The target was a bacterial anti-sigma factor antagonist, and the binder was a nanobody, with each chain numbered sequentially.

Target sequence: MQGFQVKVEIDNPNAVFNMNGDLTHESQKRMLDAYEKVVSSKMQNILLDFSHVDYINSAGMSVIITILTKAQNAQQALFACGLSQHFQKIFDMVGLLKYMPHYDTKDEAMKNI

Starting nanobody: QVQLQESGGGLVQAGGSLRLSCAASGSIVSDSLMGWYRQAPGKQREFVAISVGEATLLAGSVKGRFTISRDNAKNTVYLQMNSLEPEDTAVYYCNVLLGFDIYWGQGTQVTVSA

Computed backbone of the complex, before any changes:
Amino acid sequence: MQGFQVKVEIDNPNAVFNMNGDLTHESQKRMLDAYEKVVSSKMQNILLDFSHVDYINSAGMSVIITILTKAQNAQQALFACGLSQHFQKIFDMVGLLKYMPHYDTKDEAMKNI
Amino acid sequence: QVQLQESGGGLVQAGGSLRLSCAASGSIVSDSLMGWYRQAPGKQREFVAISVGEATLLAGSVKGRFTISRDNAKNTVYLQMNSLEPEDTAVYYCNVLLGFDIYWGQGTQVTVSA
């Protein structure tokens, strides 16, 4: 299937969202459906892996913030890895990195969450 | 290219409420990220709230007391601040992210007296 994809890896108490493609309005359904799997499984930590995400627009950021808000309401912690330096700067400037700490790689994140 | 004007700040007693407005001039799309931030004297600017599309996020320190909303027809974002505490005293700034550029307003002072 072409377009945005997300694969959820569950390693209790952690879930990893392995994203591939662009984060835009068209990625919303797949991302929210993936999050519902994590809610059903009562995961404590969610890691968003951006290493295969080259583009994020404001609609994509809306999806990420929706998931962050849902995670906070469910007392889950959200983390990020693999953002380009460009998007790390944007996420930092808008204040998201305080609420979604960033690691360079998935392996580094998994050691520290 | 875009200019932001905050309003609605002022002096209020603890427990009181204020509503801040941030009007944007120029082209703002309904799914632009707009946010509220604050800076108290001697502190770094800190995140307060974000609105993007239908999503919102509030800082933990203000969750349950503040609400962010927007009126896309007026290109305006609002911050409703209830149950204000002296610790909420700061200059409040709004911003908008257009593409990958952030535009800031000039700020509006909020002072909460004990």

Every structure and outcome here came from computation, so "stronger" and "weaker" describe predictions and never measured affinities.

We begin in the nanobody's CDR2 with A55E. The alanine had rested against S62 and I65 on a target helix. This mutant underperformed in silico against the starting design, our baseline. The glutamate reached the target's T66 and hydrogen bonded to it, but gave up the alanine's packing. Elsewhere, binder F100 picked up the target's Y55, while binder D31 lost its hydrogen bonds to the target's S58. The new polar contact apparently did not pay for the fit it disturbed.

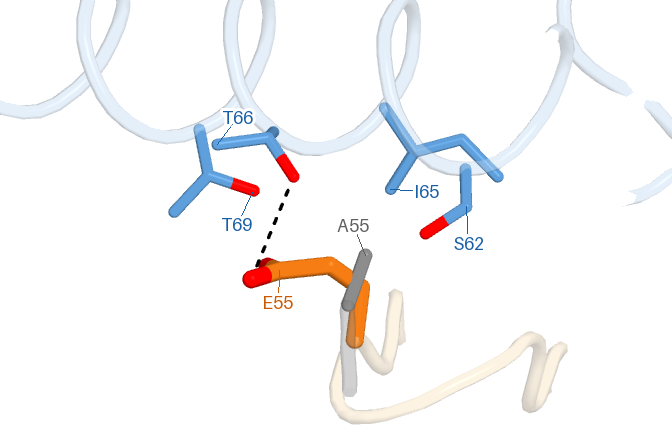
A55E is shown with target residues S62, I65, T66 and T69, with the old side chain in gray, the new one in orange and the target in blue. Dashes in these pictures mark polar contacts in a single prediction; some don't hold up in repeat predictions, and the text doesn't count them.

Two residues along came L57N, replacing a leucine that lay against the target's L68. Predicted binding was far weaker. The model could not place this mutant on the target with confidence, so there were no new contacts to read. Asparagine is close to leucine in size but polar, which suggested that the hydrophobic character of this contact mattered.

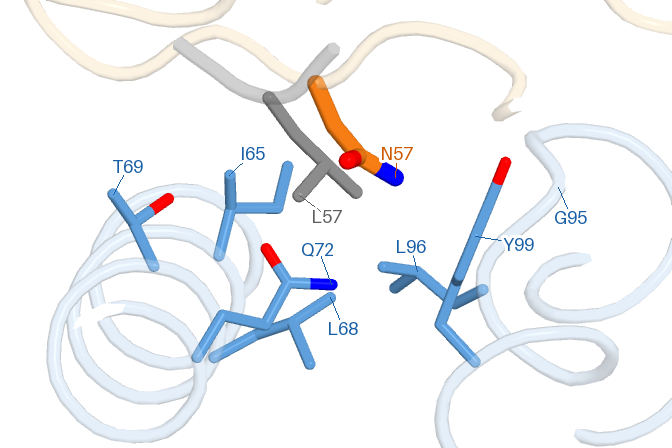
L57N is shown among target residues including I65, L68, T69, Q72 and Y99.

V52F + I102V changed two loops at once. In CDR2, V52 had packed against the target's S58 and S62, with a backbone hydrogen bond to S62. In CDR3, I102 had leaned on the target's M93. Together the swaps were predicted to impair binding severely, and no reliable complex emerged. A phenylalanine may have crowded the helix, or a valine may have fallen short of the methionine, but the pair could not tell us which.

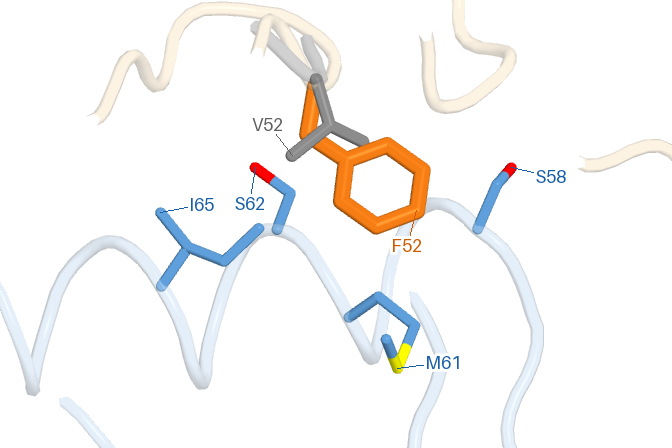
The V52F swap is shown beside target residues S58, M61, S62 and I65.

Next, F100K put a lysine in CDR3, where the phenylalanine had touched the target's H86, F87 and I90. Predicted binding was essentially unchanged, and we kept the baseline. The lysine held on to H86 alone. So the aromatic ring seemed to contribute less than its contacts suggested, perhaps because this site was exposed enough to accommodate a charge.

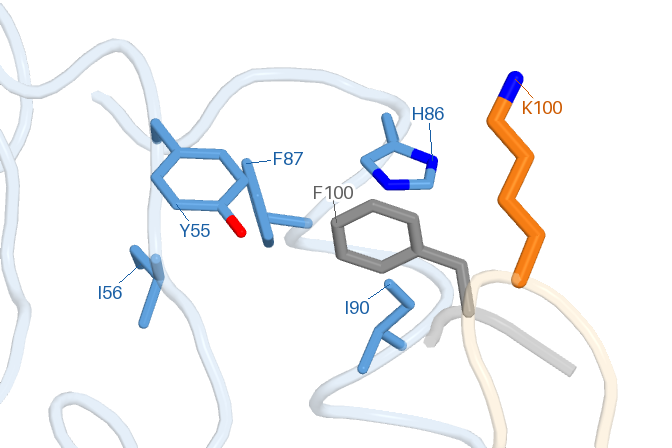
F100K is shown with target residues including H86, F87 and I90.

L57K brought the same side chain to the CDR2 leucine that sat on the target's L68. In silico, it underperformed by a wide margin. The lysine still touched L68, reached the target's Y99 and hydrogen bonded to its Q72, and binder F100 gained the target's Y55. However, binder D31 lost a hydrogen bond to S58, and the backbone of binder T56 lost its bond to T69. A charge beside this hydrophobic patch was probably costly, however well connected the lysine looked.

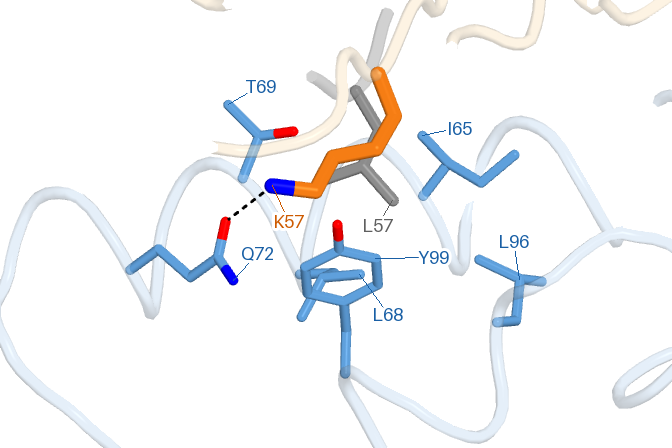
L57K is shown with target residues including L68, T69, Q72 and Y99.

With A55Y, a large aromatic replaced the alanine tucked against the target's S62 and I65. The swap was predicted to impair binding sharply, and the model found no trustworthy arrangement of the two proteins. The simplest reading was that CDR2 ran too close to the helix here to leave room for a ring.

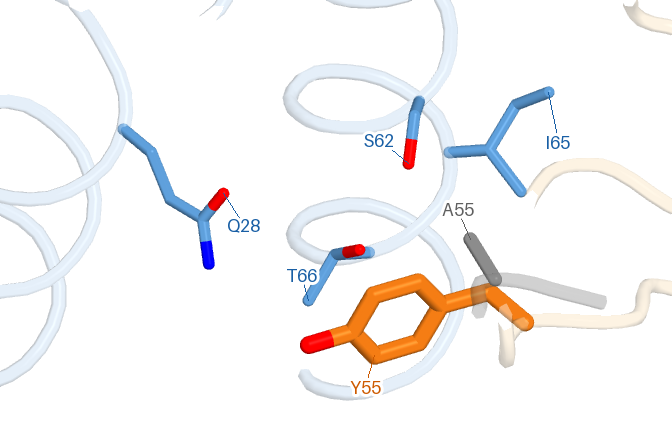
A55Y is shown near target residues Q28, S62, I65 and T66.

Over in CDR1, L33V shortened a leucine that had bridged the target's M61 and V94. Predicted binding came out weaker. The valine reached neither of those residues and settled against the target's S58. Both side chains are hydrophobic, so the likely issue was reach: valine is a carbon shorter and branches right beside the backbone.

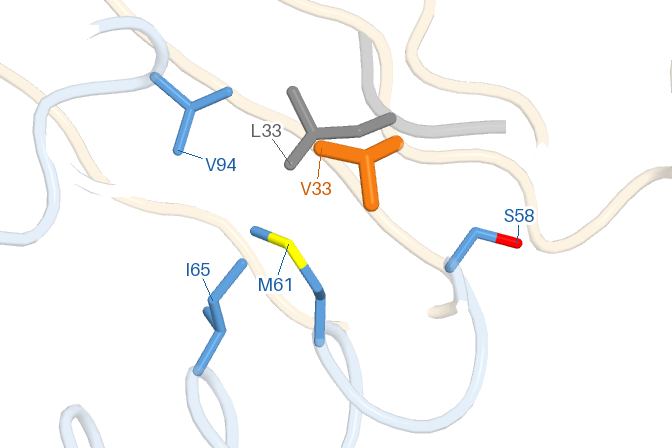
L33V is shown with target residues S58, M61, I65 and V94.

A55G removed the methyl group with which the binder's alanine met S62 and I65 on the target. This mutant underperformed the baseline in silico. Glycine only grazed S62, I65 and T66, and binder D31 lost a hydrogen bond to S58. Taken with glutamate and tyrosine, this suggested a shallow space that a methyl filled well. Glycine may also have loosened the loop.

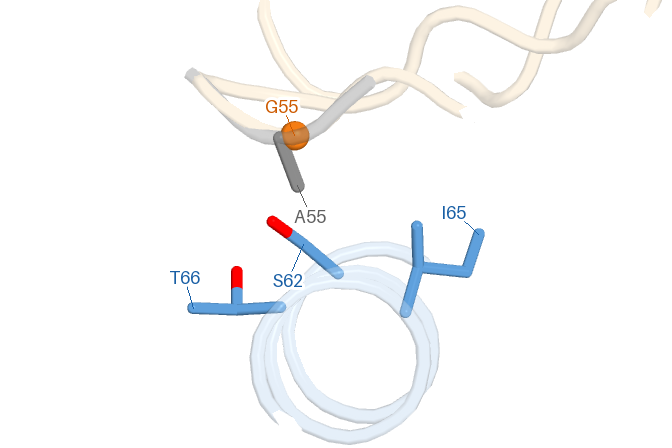
A55G is shown against target residues S62, I65 and T66.

Next door, E54N neutralized a CDR2 glutamate that only brushed the target's S62. Predicted binding stayed about the same, and the swap was not kept. The asparagine was just as marginal a contact, so the charge here probably mattered little to the target.

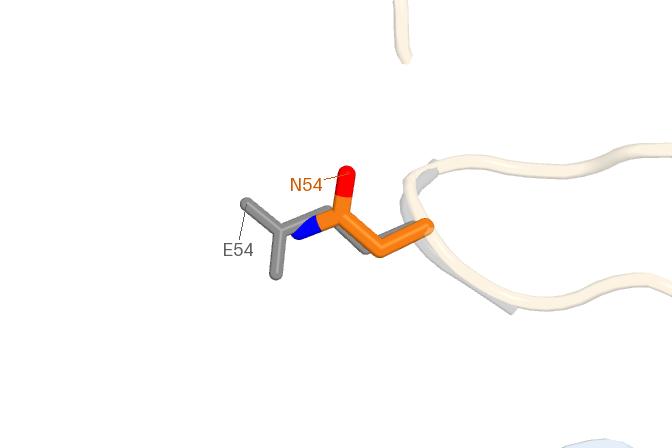
E54N is shown with no target residue near enough to be drawn.

Back in CDR3, F100D + I102L replaced the phenylalanine on the target's H86, F87 and I90 and the isoleucine on its M93. The pair was predicted to improve binding and became the new baseline. The aspartate packed against H86 and hydrogen bonded to it, while the leucine kept the contact with M93. A carboxylate is a natural partner for histidine, and leucine's different branching may have suited the methionine. Neither swap was tested alone, so the credit belonged to the pair.

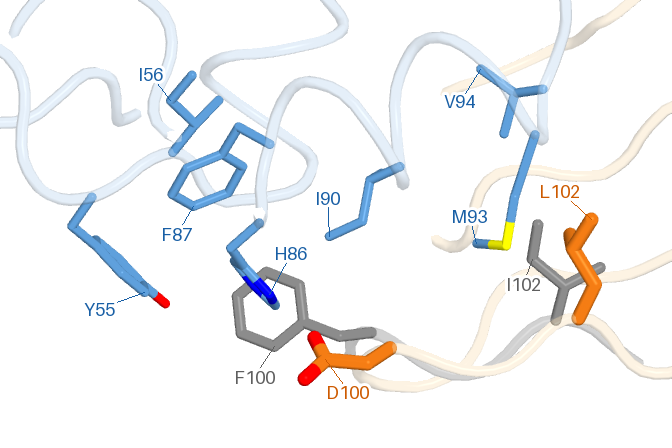
F100D + I102L is shown with target residues including H86, F87, I90 and M93.

On that background, L97F enlarged a CDR3 leucine that lay just within reach of the target's M61, I90, M93 and V94. Predicted binding was weaker. The ring packed against the target's I56, N57, S58, M61 and I90, and new backbone hydrogen bonds formed, linking binder residues 33 and 97 to S58 and binder D100 to H86. But binder L33 left V94, A55 left S62, and T56 lost its bond to T69. The ring seemed to have shifted the nanobody, buying local contacts at the expense of established ones.

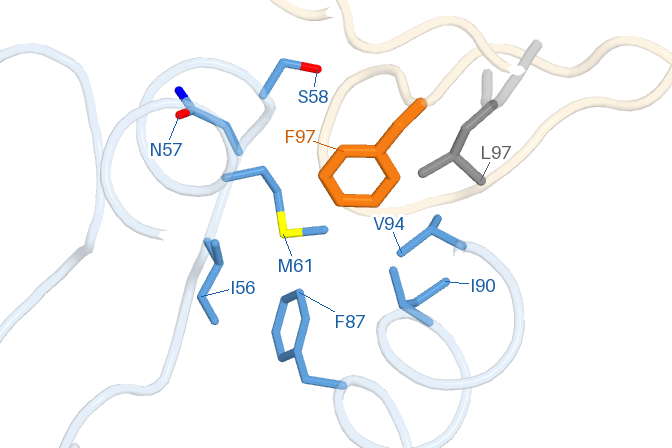
L97F is shown with target residues including I56, N57, S58, M61 and I90.

Then came L57E, at a binder leucine that in this baseline touched both L68 and Y99 on the target. It was predicted to impair binding heavily, and the model gave no dependable placement. Neutral polar, positive and negative side chains had now all fared badly here, pointing to a need for a nonpolar surface.

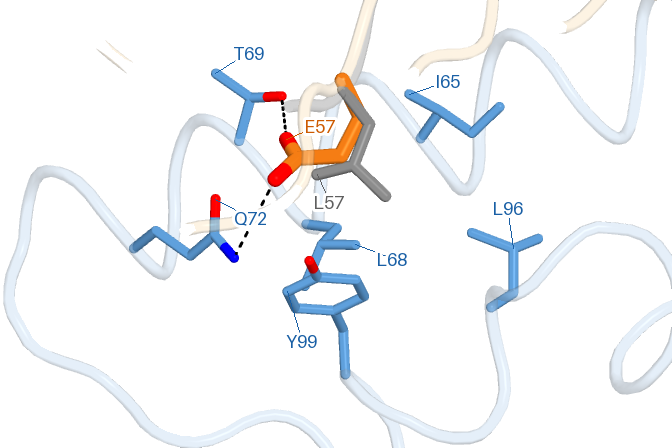
L57E is shown among target residues including L68, T69, Q72 and Y99.

G53D + L97F combined a swap at a CDR2 glycine, which skimmed the target's S62, with the ring at the leucine loosely facing M61, I90, M93 and V94. This mutant underperformed in silico, as L97F had alone. The aspartate hardly engaged S62, and the phenylalanine again lay against the target's N57, S58, M61 and I90. Binder L33 and A55 lost the same packing as before, and V52 lost its backbone bond to S62. The ring could have accounted for the result, with no sign of a rescue by the aspartate.

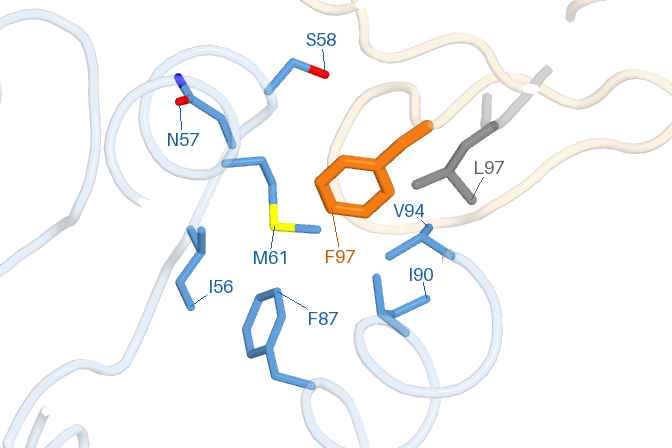
The L97F swap of this pair is shown with target residues including N57, S58, M61 and I90.

In A59V + L97Q, the binder's CDR2 alanine had been at the fringe of the target's Y99, and the leucine had its light contacts with M61, I90, M93 and V94. Predicted binding was much weaker. The valine stayed at the fringe of Y99, the glutamine only skirted the target's S58, M61 and I90, and binder T56 lost its bond to T69. An amide in such hydrophobic surroundings could have been costly, but the swaps were not separated, and these modest contact changes did not explain so large a drop.

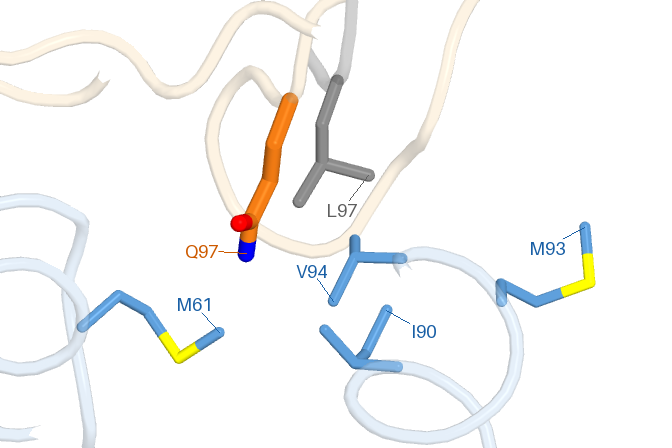
The L97Q swap is shown with target residues M61, I90, M93 and V94.

G99K added a long, charged side chain at a CDR3 glycine that had no consistent contact with the target. In silico it performed on a par with the baseline, which we retained. The lysine found no lasting partner either, and presumably pointed into solvent.

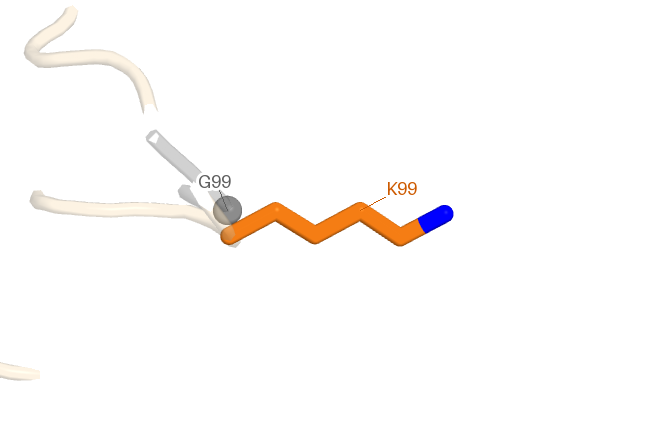
G99K is shown with no target residue close enough to appear.

L57F put an aromatic ring in place of the binder leucine on the target's L68 and Y99. This mutant outperformed the baseline in silico and replaced it. The phenylalanine kept both contacts and extended to the target's T69 and Q72. Binder K63, in the framework, gained a hydrogen bond to Q72, and V52 reached I65, although L33 slipped off M61. Unlike asparagine, lysine and glutamate, the ring preserved the nonpolar character of the site, and it probably helped by covering more of it.

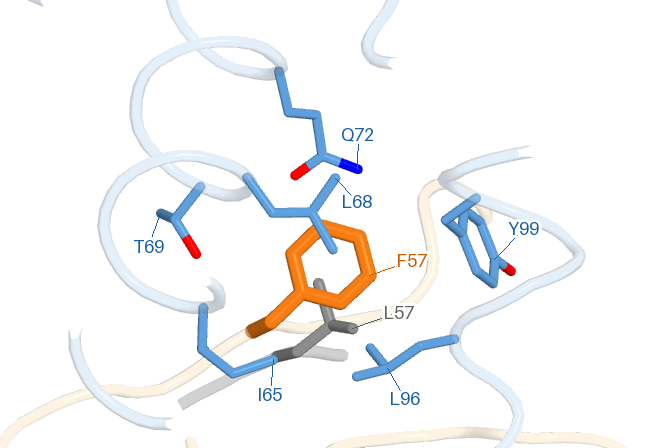
L57F is shown with target residues including L68, T69, Q72 and Y99.

G53L gave a side chain to the CDR2 glycine, which by now made no regular contact with the target. Predicted binding was stronger, and the swap was carried forward. The leucine packed against the target's A59 and S62, while binder D31 lost a hydrogen bond to S58 and V52 let go of I65. Those small helix residues apparently left a surface that leucine could cover and that the earlier aspartate had hardly engaged.

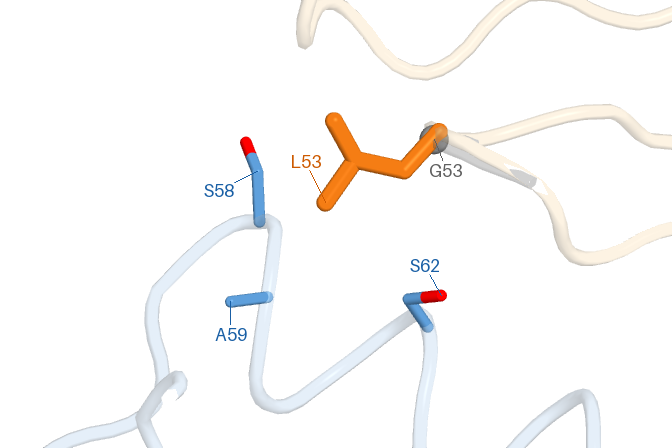
G53L is shown against target residues S58, A59 and S62.

That mutant was the best overall. It carried G53L + L57F + F100D + I102L, its interface was modelled with confidence, and its predicted binding was far stronger than that of the starting nanobody.

Final nanobody: QVQLQESGGGLVQAGGSLRLSCAASGSIVSDSLMGWYRQAPGKQREFVAISVLEATFLAGSVKGRFTISRDNAKNTVYLQMNSLEPEDTAVYYCNVLLGDDLYWGQGTQVTVSA

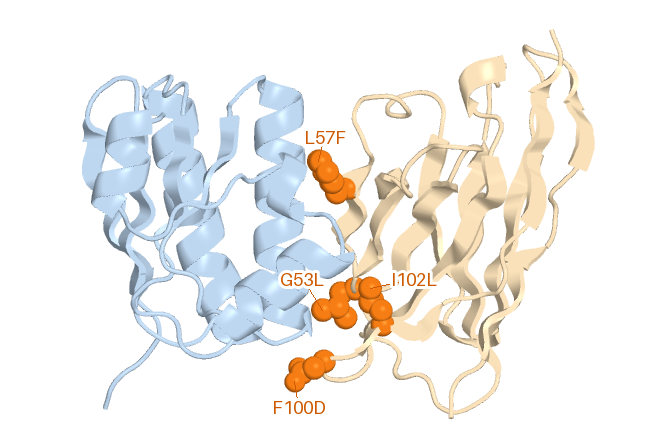
The whole final complex is shown with the target in pale blue, the binder in pale orange and the side chains that differ from the start as orange spheres.

So what did this target want? The predictions favored a close, largely hydrophobic fit of CDR2 along the helix running from the target's S58 to N73. That meant phenylalanine at binder position 57 over L68 and Y99, leucine at 53 over A59 and S62, and alanine at 55 against S62 and I65, with V52 and T56 keeping their backbone bonds to the helix. Around the target's I90, M93 and V94, they favored leucines at binder positions 33 and 97, and leucine at 102 together with an aspartate at 100 facing H86. Binder D31, Y37, F47, I50 and K63 also supported the modelled interface but were never varied, while positions 54 and 99 tolerated the swaps tried.

The predictions argued against polar or charged side chains at binder position 57, against growing or shrinking the alanine at 55, against shortening the leucine at 33 and against a ring at 97. Above all, they favored covering more hydrophobic surface while leaving most of the existing fit in place.